The target was a TPR repeats containing protein from Methylacidiphilum, and the sequence used may be only one domain of it. TPR repeats are helical motifs that often mediate contacts between proteins. The binder was a nanobody of 126 residues, and both chains are numbered sequentially from their first residue.

Target sequence: MGFTFSMTLNEFMDIIEKNDSPPEFLSPPLQALFFEKKGNWERAHRIVQRYEDKDCCWVHAFLHRKEGDISNSRYWYARAGKEAGEDFEAEWRSIALSLLGR

Starting nanobody: EVQLVESGGGLVQAGDSLRLSCTASGRTLSSLITAWFRQAPGKEREFVSVIASLVGYTDYADSVRGRFSISADSAKNTVYLQMNSLKPEDTAVYYCAVVVGRVTLTPDDFDEYAHWGQGTQVTVSS

A model of the two together, with the target as the first chain:
């Protein structure tokens, strides 16, 4: 019988706090969220722009909304099948929880 | 890109201890999820233990819980399996394996693991 390991949001936040670089077991959209939380918008953006899957599109949309590029942000939300949240921190947490549940 | 080399196997008697090592090149093991599996002759590969060092997670198959201990030494880029109170049924080839790019997995499913070492033989005589 199998059992499941799944990283929690608290564990992800602890990794972000304690590390300068994202561990390799993080998927690309989680690595982008890592850099965004560190304040490194440029590195986060470089990661997600290489991918067109819905998870990366959601992070990509969030990044553009945070920088104020609303038209670009809407394009990426549409591709992700998501809508913009009102609160940046709440949306970041929602994206992270969605990614960690996989 | 990742290469894993197991070592430390050998012939021992029941009740003895052995420590296996899994050393990596190309990638840092402390940033990966690493497991030990074993395969006895004529049997399928079975899960032994798993470690995710950055989150403080370890787990064990019931057959080895309390006897085996998994640990990591990031300075040596090595994961260890300390095997105490060895039994003849522990006789197998032991493999280390890693998962890359995933934070949700079924650790005892060998299909989850992308990279495998060559294995090291452990033989426990009665």
């Amino acid at each position: 019988m199998g059992f499941t390991f799944s990283m929690t949001l608290n564990e992800f936040m602890d990794i972000i706090e304690k590390n300068d670089s994202p561990p390799e077991f993080l998927s690309p959209p989680l690595q982008a969220l890592f850099f965004e939380k560190k304040g490194n918008w440029e590195r986060a953006h470089r990661i997600v722009q290489r991918y067109e899957d819905k998870d990366c599109c959601w992070v990509h949309a969030f990044l553009h909304r945070k920088e104020g590029d609303i038209s670009n942000s809407r394009y990426w939300y549409a591709r992700a099948g998501k809508e913009a949240g009102e609160d940046f921190e709440a949306e970041w947490r929602s994206i992270a929880l969605s990614l960690l549940g996989r | 890109e990742v290469q894993l080399v197991e070592s430390g196997g050998g012939l021992v008697q029941a009740g003895d201890s052995l420590r296996l090592s899994c050393t990596a090149s190309g990638r840092t093991l402390s940033s990966l999820i690493t497991a030990w599996f074993r395969q006895a002759p004529g049997k399928e590969r079975e899960f032994v233990s798993v470690i995710a060092s950055l989150v403080g997670y370890t787990d064990y198959a019931d057959s080895v819980r309390g006897r085996f201990s998994i640990s990591a030494d990031s300075a040596k880029n090595t994961v260890y399996l300390q095997m105490n109170s060895l039994k003849p049924e522990d006789t197998a080839v032991y493999y280390c394996a890693v998962v890359v790019g995933r934070v949700t997995l079924t650790p005892d499913d060998f299909d989850e693991y992308a990279h495998w070492g060559q294995g090291t033989q452990v033989t426990v005589s009665s």

The structures were all predicted, and each effect was judged by comparing the interface scores a structure prediction model gave; nothing was measured.

In its modelled pose, the starting design sat against the target's first few residues and a loop around the target's Glu24 and Phe25. The binder's CDR3 did much of the work. Its Gly101, Arg102, Val103 and Leu105 formed backbone hydrogen bonds with the target's Glu24, Phe25, Met7 and Phe5, in that order. The side chain of binder Thr104 hydrogen-bonded to target Ser6. From CDR1, binder Arg27 made a salt bridge with target Glu24, and binder Ile33 lay against target Phe5 and Phe25. From CDR2, binder Leu54, Val55 and Tyr57 added hydrophobic contact, largely around the same two phenylalanines. This design was the first incumbent, and each candidate was compared with the incumbent of its moment.

The first candidate carried G101W, in CDR3. It scored below the incumbent, which stayed in place. Binder Gly101 had offered only its backbone, hydrogen-bonded to target Glu24. No dependable placement was predicted for the tryptophan, so its contacts can't be read. Its bulk may simply have been too much for a spot that had held no side chain.

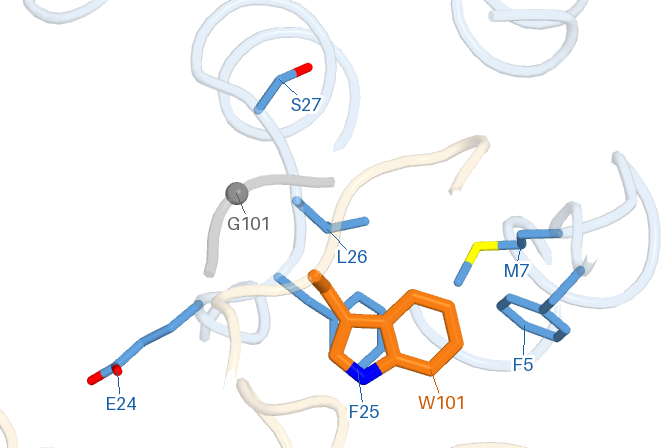
G101W, with the old side chain in gray, the new one in orange and target residues including Glu24 and Phe25 in blue, the variant laid onto the earlier pose. These views use one predicted model apiece and draw its polar contacts as dashes; the text counts only contacts that most of the models share.

The next candidate tried G101Y at the same position. Predicted binding was weaker, and the edit was dropped. Tyrosine is also large and aromatic but brings a hydroxyl group, and its position was again too uncertain to interpret. The added polarity evidently did not rescue the substitution, which fits the idea that size was a problem here.

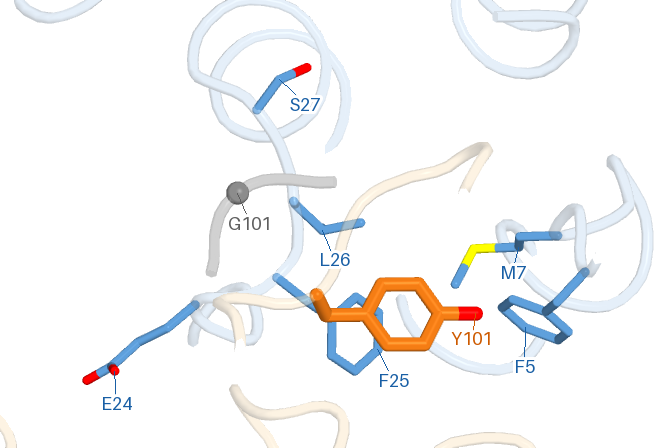
G101Y, laid onto the earlier pose, near target Glu24, Phe25 and Leu26.

G101S made a far smaller change, adding just a short polar side chain. The modelled interface still deteriorated, so glycine was kept. The serine, too, lacked a trustworthy pose. As even this small group was unfavorable, bulk alone may not be the whole story; glycine's unusual backbone flexibility could also matter.

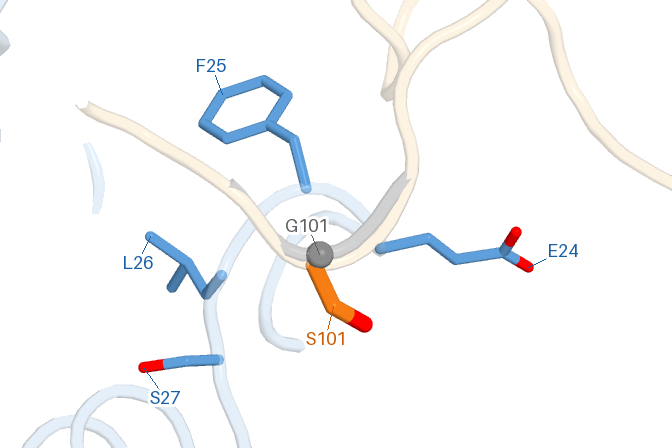
G101S, near target Glu24, Phe25, Leu26 and Ser27.

The following candidate replaced a proline further along CDR3, with P107V. Predicted affinity increased, and this became the new incumbent. Binder Pro107 had rested against target Phe3, Thr4 and Phe5. Valine kept the contact with both phenylalanines, gave up the one with Thr4, and added a backbone hydrogen bond with Phe3. Proline's backbone has less hydrogen-bonding capacity than valine's, which probably explains the new bond and perhaps the gain.

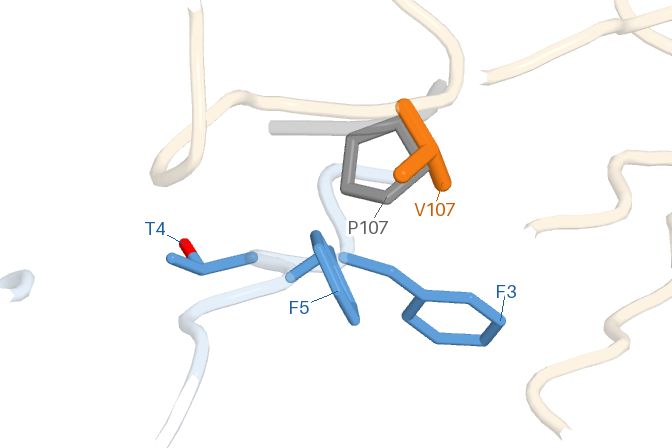
P107V, beside target Phe3, Thr4 and Phe5.

L105V then trimmed a hydrophobic CDR3 side chain. The score was essentially level, so the incumbent stayed. Binder Leu105 had both a backbone hydrogen bond with target Phe5 and side-chain contact with it. The shorter valine kept the first and lost the second. The retained backbone bond may have been enough to hold the score steady.

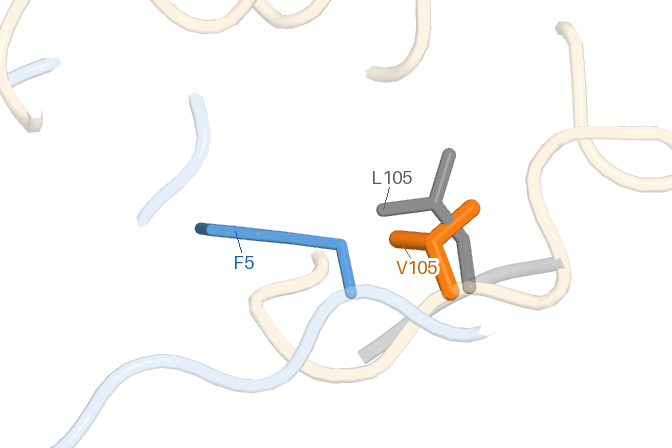
L105V, beside target Phe5.

In CDR1, L32A cut another leucine down to a single methyl group. This was predicted to weaken binding, and it was not adopted. Binder Leu32 had lain against target Glu24, whereas alanine made only slight contact with target Phe25. Binder Gly101 gained a backbone hydrogen bond with Phe25, while binder Val55 lost its contact with target Glu11. The likeliest reason is that alanine was too small to cover the surface leucine had covered.

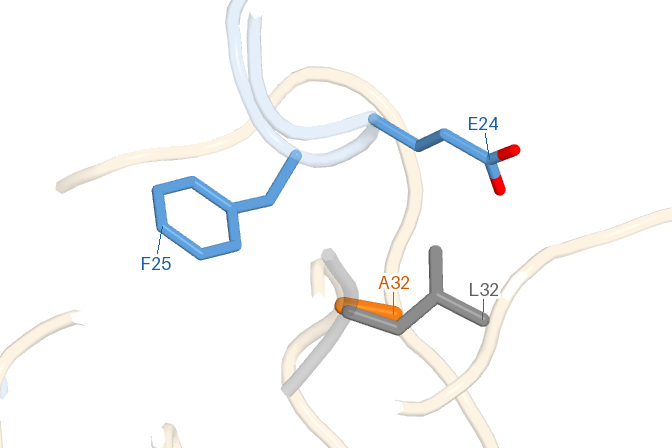
L32A, near target Glu24 and Phe25.

Two neighboring CDR3 edits came next as a pair, T104H and L105F. Together they scored above the incumbent and were carried forward. Binder His104 kept the hydrogen bond to target Ser6 and also reached the target's own Gly101 and Arg102. Binder Phe105 kept the same kinds of contact with target Phe5 that leucine had made. Elsewhere, binder Val103 lost touch with target Leu30. Histidine's greater size could account for its wider contact, but the pair was never separated, so neither edit can claim the gain.

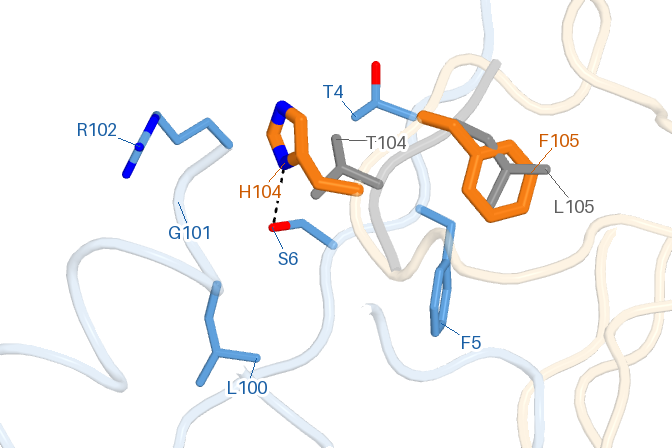
T104H and L105F, near target Phe5, Ser6, Gly101 and Arg102.

Another pair joined CDR1 and CDR2, L32T with Y57H. Predicted binding was about unchanged, and neither edit was kept. Binder Thr32 gave up leucine's contact with target Glu24 and merely grazed Phe25. Binder His57 stayed against target Phe5 and gained a hydrogen bond to target Glu11. Binder Asp108, however, lost its hydrogen bond to the backbone of target Phe3. Gains and losses may have roughly cancelled, though the pairing hides what each edit did.

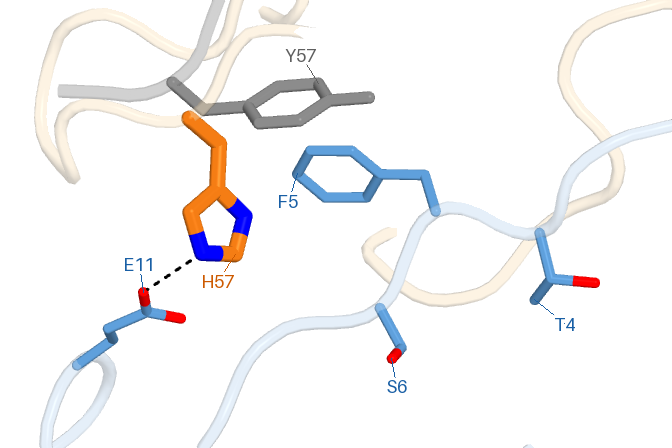
Y57H, near target Phe5, Ser6 and Glu11.

R27Y in CDR1 was combined with V100F in CDR3. The modelled interface deteriorated, and the incumbent held. Binder Arg27 had made a salt bridge with target Glu24; tyrosine, which is uncharged, had little contact with that residue. Binder Phe100 did settle against Glu24, where valine had hardly reached it. Losing a positive charge opposite an acidic residue is a plausible cause, but the effect of V100F was not isolated.

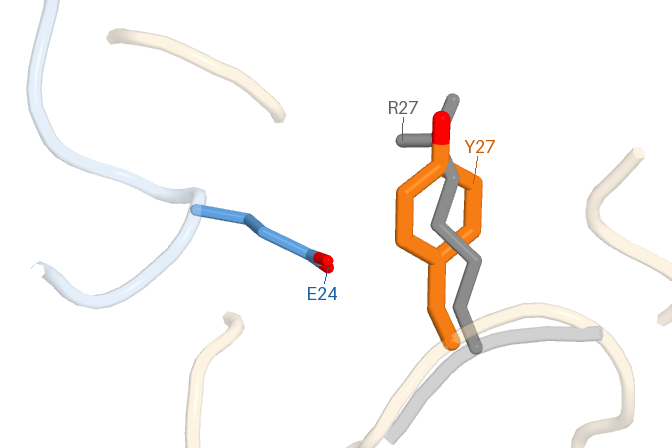
R27Y, beside target Glu24.

I33V was among the most conservative edits, removing one carbon from a CDR1 side chain. Predicted affinity decreased all the same, and isoleucine stayed. Binder Ile33 had touched both target Phe5 and target Phe25, and valine reached only Phe25. Binder Ala52 picked up contact with Phe5, and binder Val103 gained contact with target Leu30 and Leu100, yet the score still fell. Isoleucine's extra length seems to have been useful between the two aromatic rings.

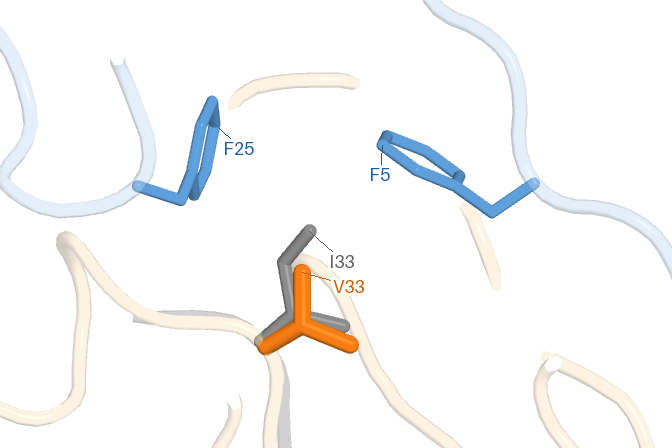
I33V, between target Phe5 and Phe25.

In CDR2, Y57R exchanged an aromatic side chain for a long, positively charged one. It was predicted to strengthen binding, and it became the incumbent. Binder Tyr57 had rested on target Phe5. Arginine kept that contact while adding a salt bridge with target Glu11 and a side-chain hydrogen bond to the backbone of Ser6. Binder Val55 lost contact with Phe5 and Ile15, and binder Val103 with Leu26. Pairing opposite charges probably outweighed those losses.

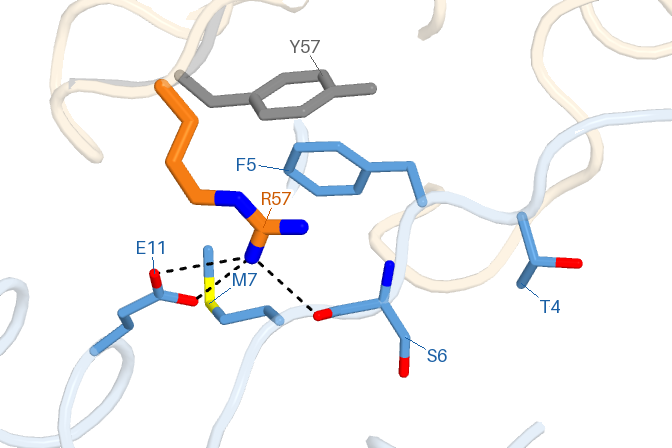
Y57R, near target Phe5, Ser6 and Glu11.

G101M returned to the CDR3 glycine with a flexible hydrophobic side chain. The candidate scored below the incumbent and was set aside. This time the new residue could be placed, and it touched target Phe5 and Phe25. However, the backbone hydrogen bond between binder residue 101 and target Glu24 was gone, as were the binder Arg27 salt bridge and the binder Ser31 backbone bond with that same glutamate. Added hydrophobic contact apparently did not repay the disruption around it.

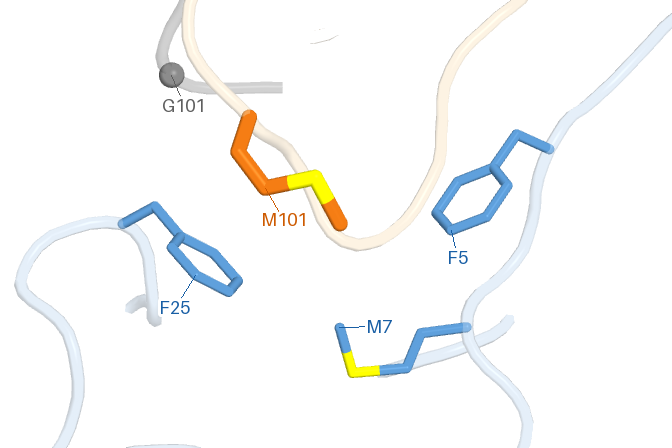
G101M, with the old binder laid onto the new pose, near target Phe5, Met7 and Phe25.

I33Q and L54W were then made together, one in CDR1 and one in CDR2. Predicted binding was weaker, and both were discarded. Binder Gln33 only skimmed target Phe25 and lost Phe5. Binder Trp54 reached target Ser6, Met7, Glu11 and Phe25, with a hydrogen bond to Glu11, but gave up Pro23. Binder Ser31 also lost its contacts with Pro23 and Glu24. A polar amide is a poor match for two phenylalanines, which may have cost more than tryptophan supplied, though the pair leaves this open.

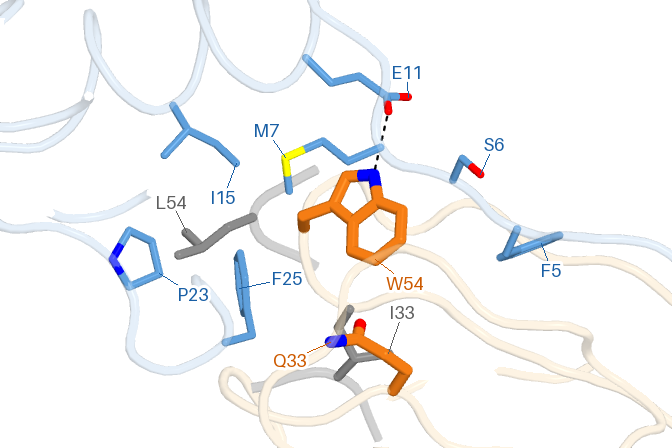
I33Q and L54W, near target Phe5, Glu11, Pro23 and Phe25.

The next pair was L32Y in CDR1 and E112P in CDR3. The modelled interface improved, and both edits joined the incumbent. Binder Tyr32 lay against target Glu24, as leucine had. Neither glutamate nor proline at binder position 112 had lasting contact with the target. Binder Val55 regained target Ile15 and binder Val103 gained Leu100, while binder Phe47 lost Phe3 and binder Val107 lost Phe5. These mixed shifts do not clearly explain the improvement, nor show which edit was responsible.

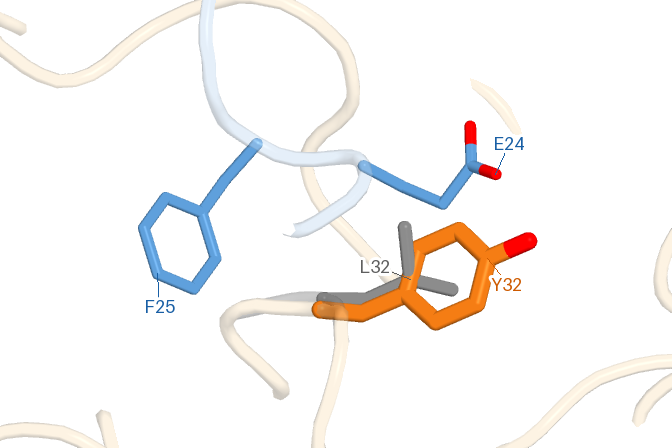
L32Y, near target Glu24 and Phe25.

R57Y, which put back the original CDR2 tyrosine, was paired with F105V in CDR3. Predicted affinity decreased greatly, and the incumbent was retained. Binder Tyr57 stayed against target Phe5 and hydrogen-bonded to the backbone of Thr4, but the salt bridge with Glu11 was lost. Binder Val105 kept its backbone bond with Phe5, though its side chain now met Phe3 instead. The backbone bond between binder Val107 and Phe3 also vanished. Losing the charge pair likely contributed, but the two edits' shares are unknown.

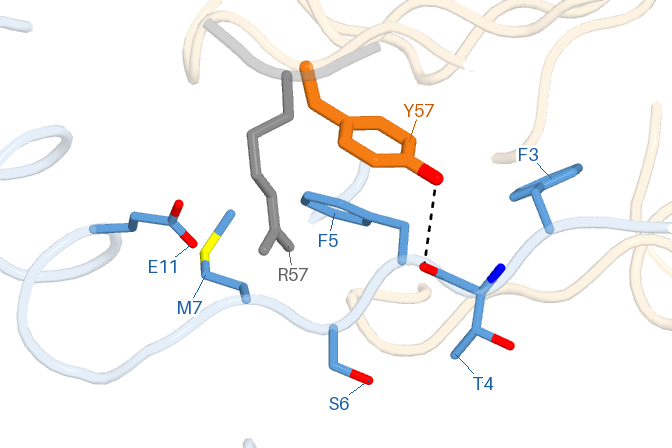
R57Y, near target Thr4, Phe5, Ser6 and Glu11.

Y32F and F105M formed another pair, the first removing only a hydroxyl group and the second replacing an aromatic ring with a flexible chain. The result scored far below the incumbent, which was unchanged. Yet binder Phe32 still lay against target Glu24, and binder Met105 kept both its backbone bond and its side-chain contact with target Phe5. Binder Phe47, Val50 and Val55 even gained contacts with Phe3 or Phe5. The contacts therefore do not explain so large a drop.

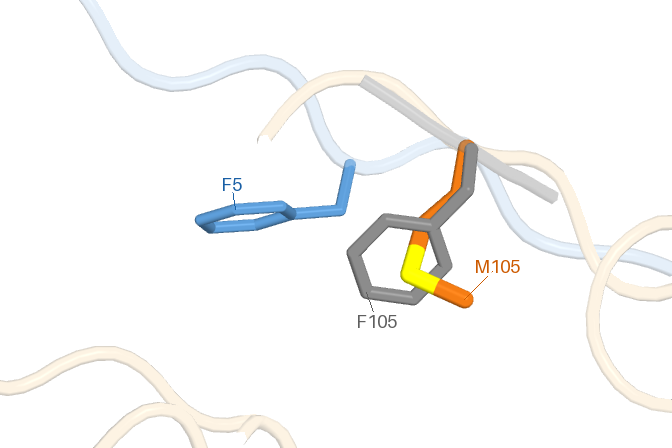
F105M, beside target Phe5.

The best design overall was thus the incumbent carrying L32Y, Y57R, T104H, L105F, P107V and E112P, and its predicted binding was far stronger than that of the starting nanobody.

Best design: EVQLVESGGGLVQAGDSLRLSCTASGRTLSSYITAWFRQAPGKEREFVSVIASLVGRTDYADSVRGRFSISADSAKNTVYLQMNSLKPEDTAVYYCAVVVGRVHFTVDDFDPYAHWGQGTQVTVSS

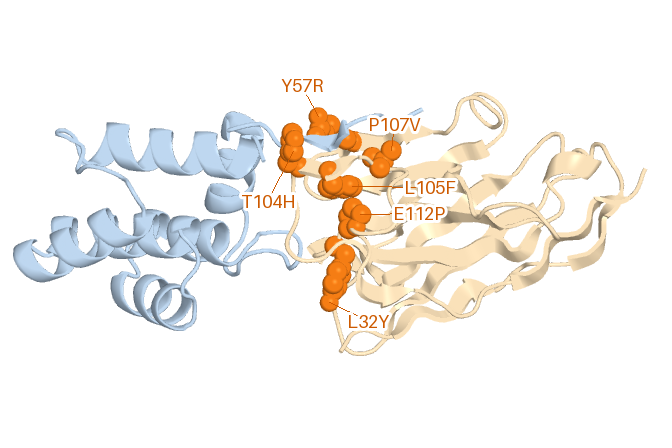
The whole complex, with the target in pale blue, the binder in pale orange and the side chains that differ from the start as orange spheres.

The predictions favor a binder that lines CDR3 up with the target's first residues through backbone hydrogen bonds, and then fits its side chains around target Phe5, Phe25, Glu11 and Glu24. Binder position 101 should stay glycine: tryptophan, tyrosine, serine and methionine all scored lower. Position 33 wants a hydrophobic side chain as long as isoleucine, since valine alone was worse and glutamine did poorly alongside another edit. Position 57 favors arginine, which can pair with target Glu11 while still covering Phe5.

At position 107, valine was preferred to proline. Position 105 calls for a hydrophobic residue facing Phe5; phenylalanine belongs to the best design, but it arrived with histidine at 104, so their separate merits are unsettled. Position 32 needs more than alanine's small surface against Glu24, and tyrosine is the leading choice, though it was tested only together with proline at 112. Keeping arginine at 27, opposite Glu24, looks prudent, but its replacement was also tested only in a pair. The things to avoid are side chains at 101, shortened or polar ones at 33, and the loss of positive charge near the target's glutamates.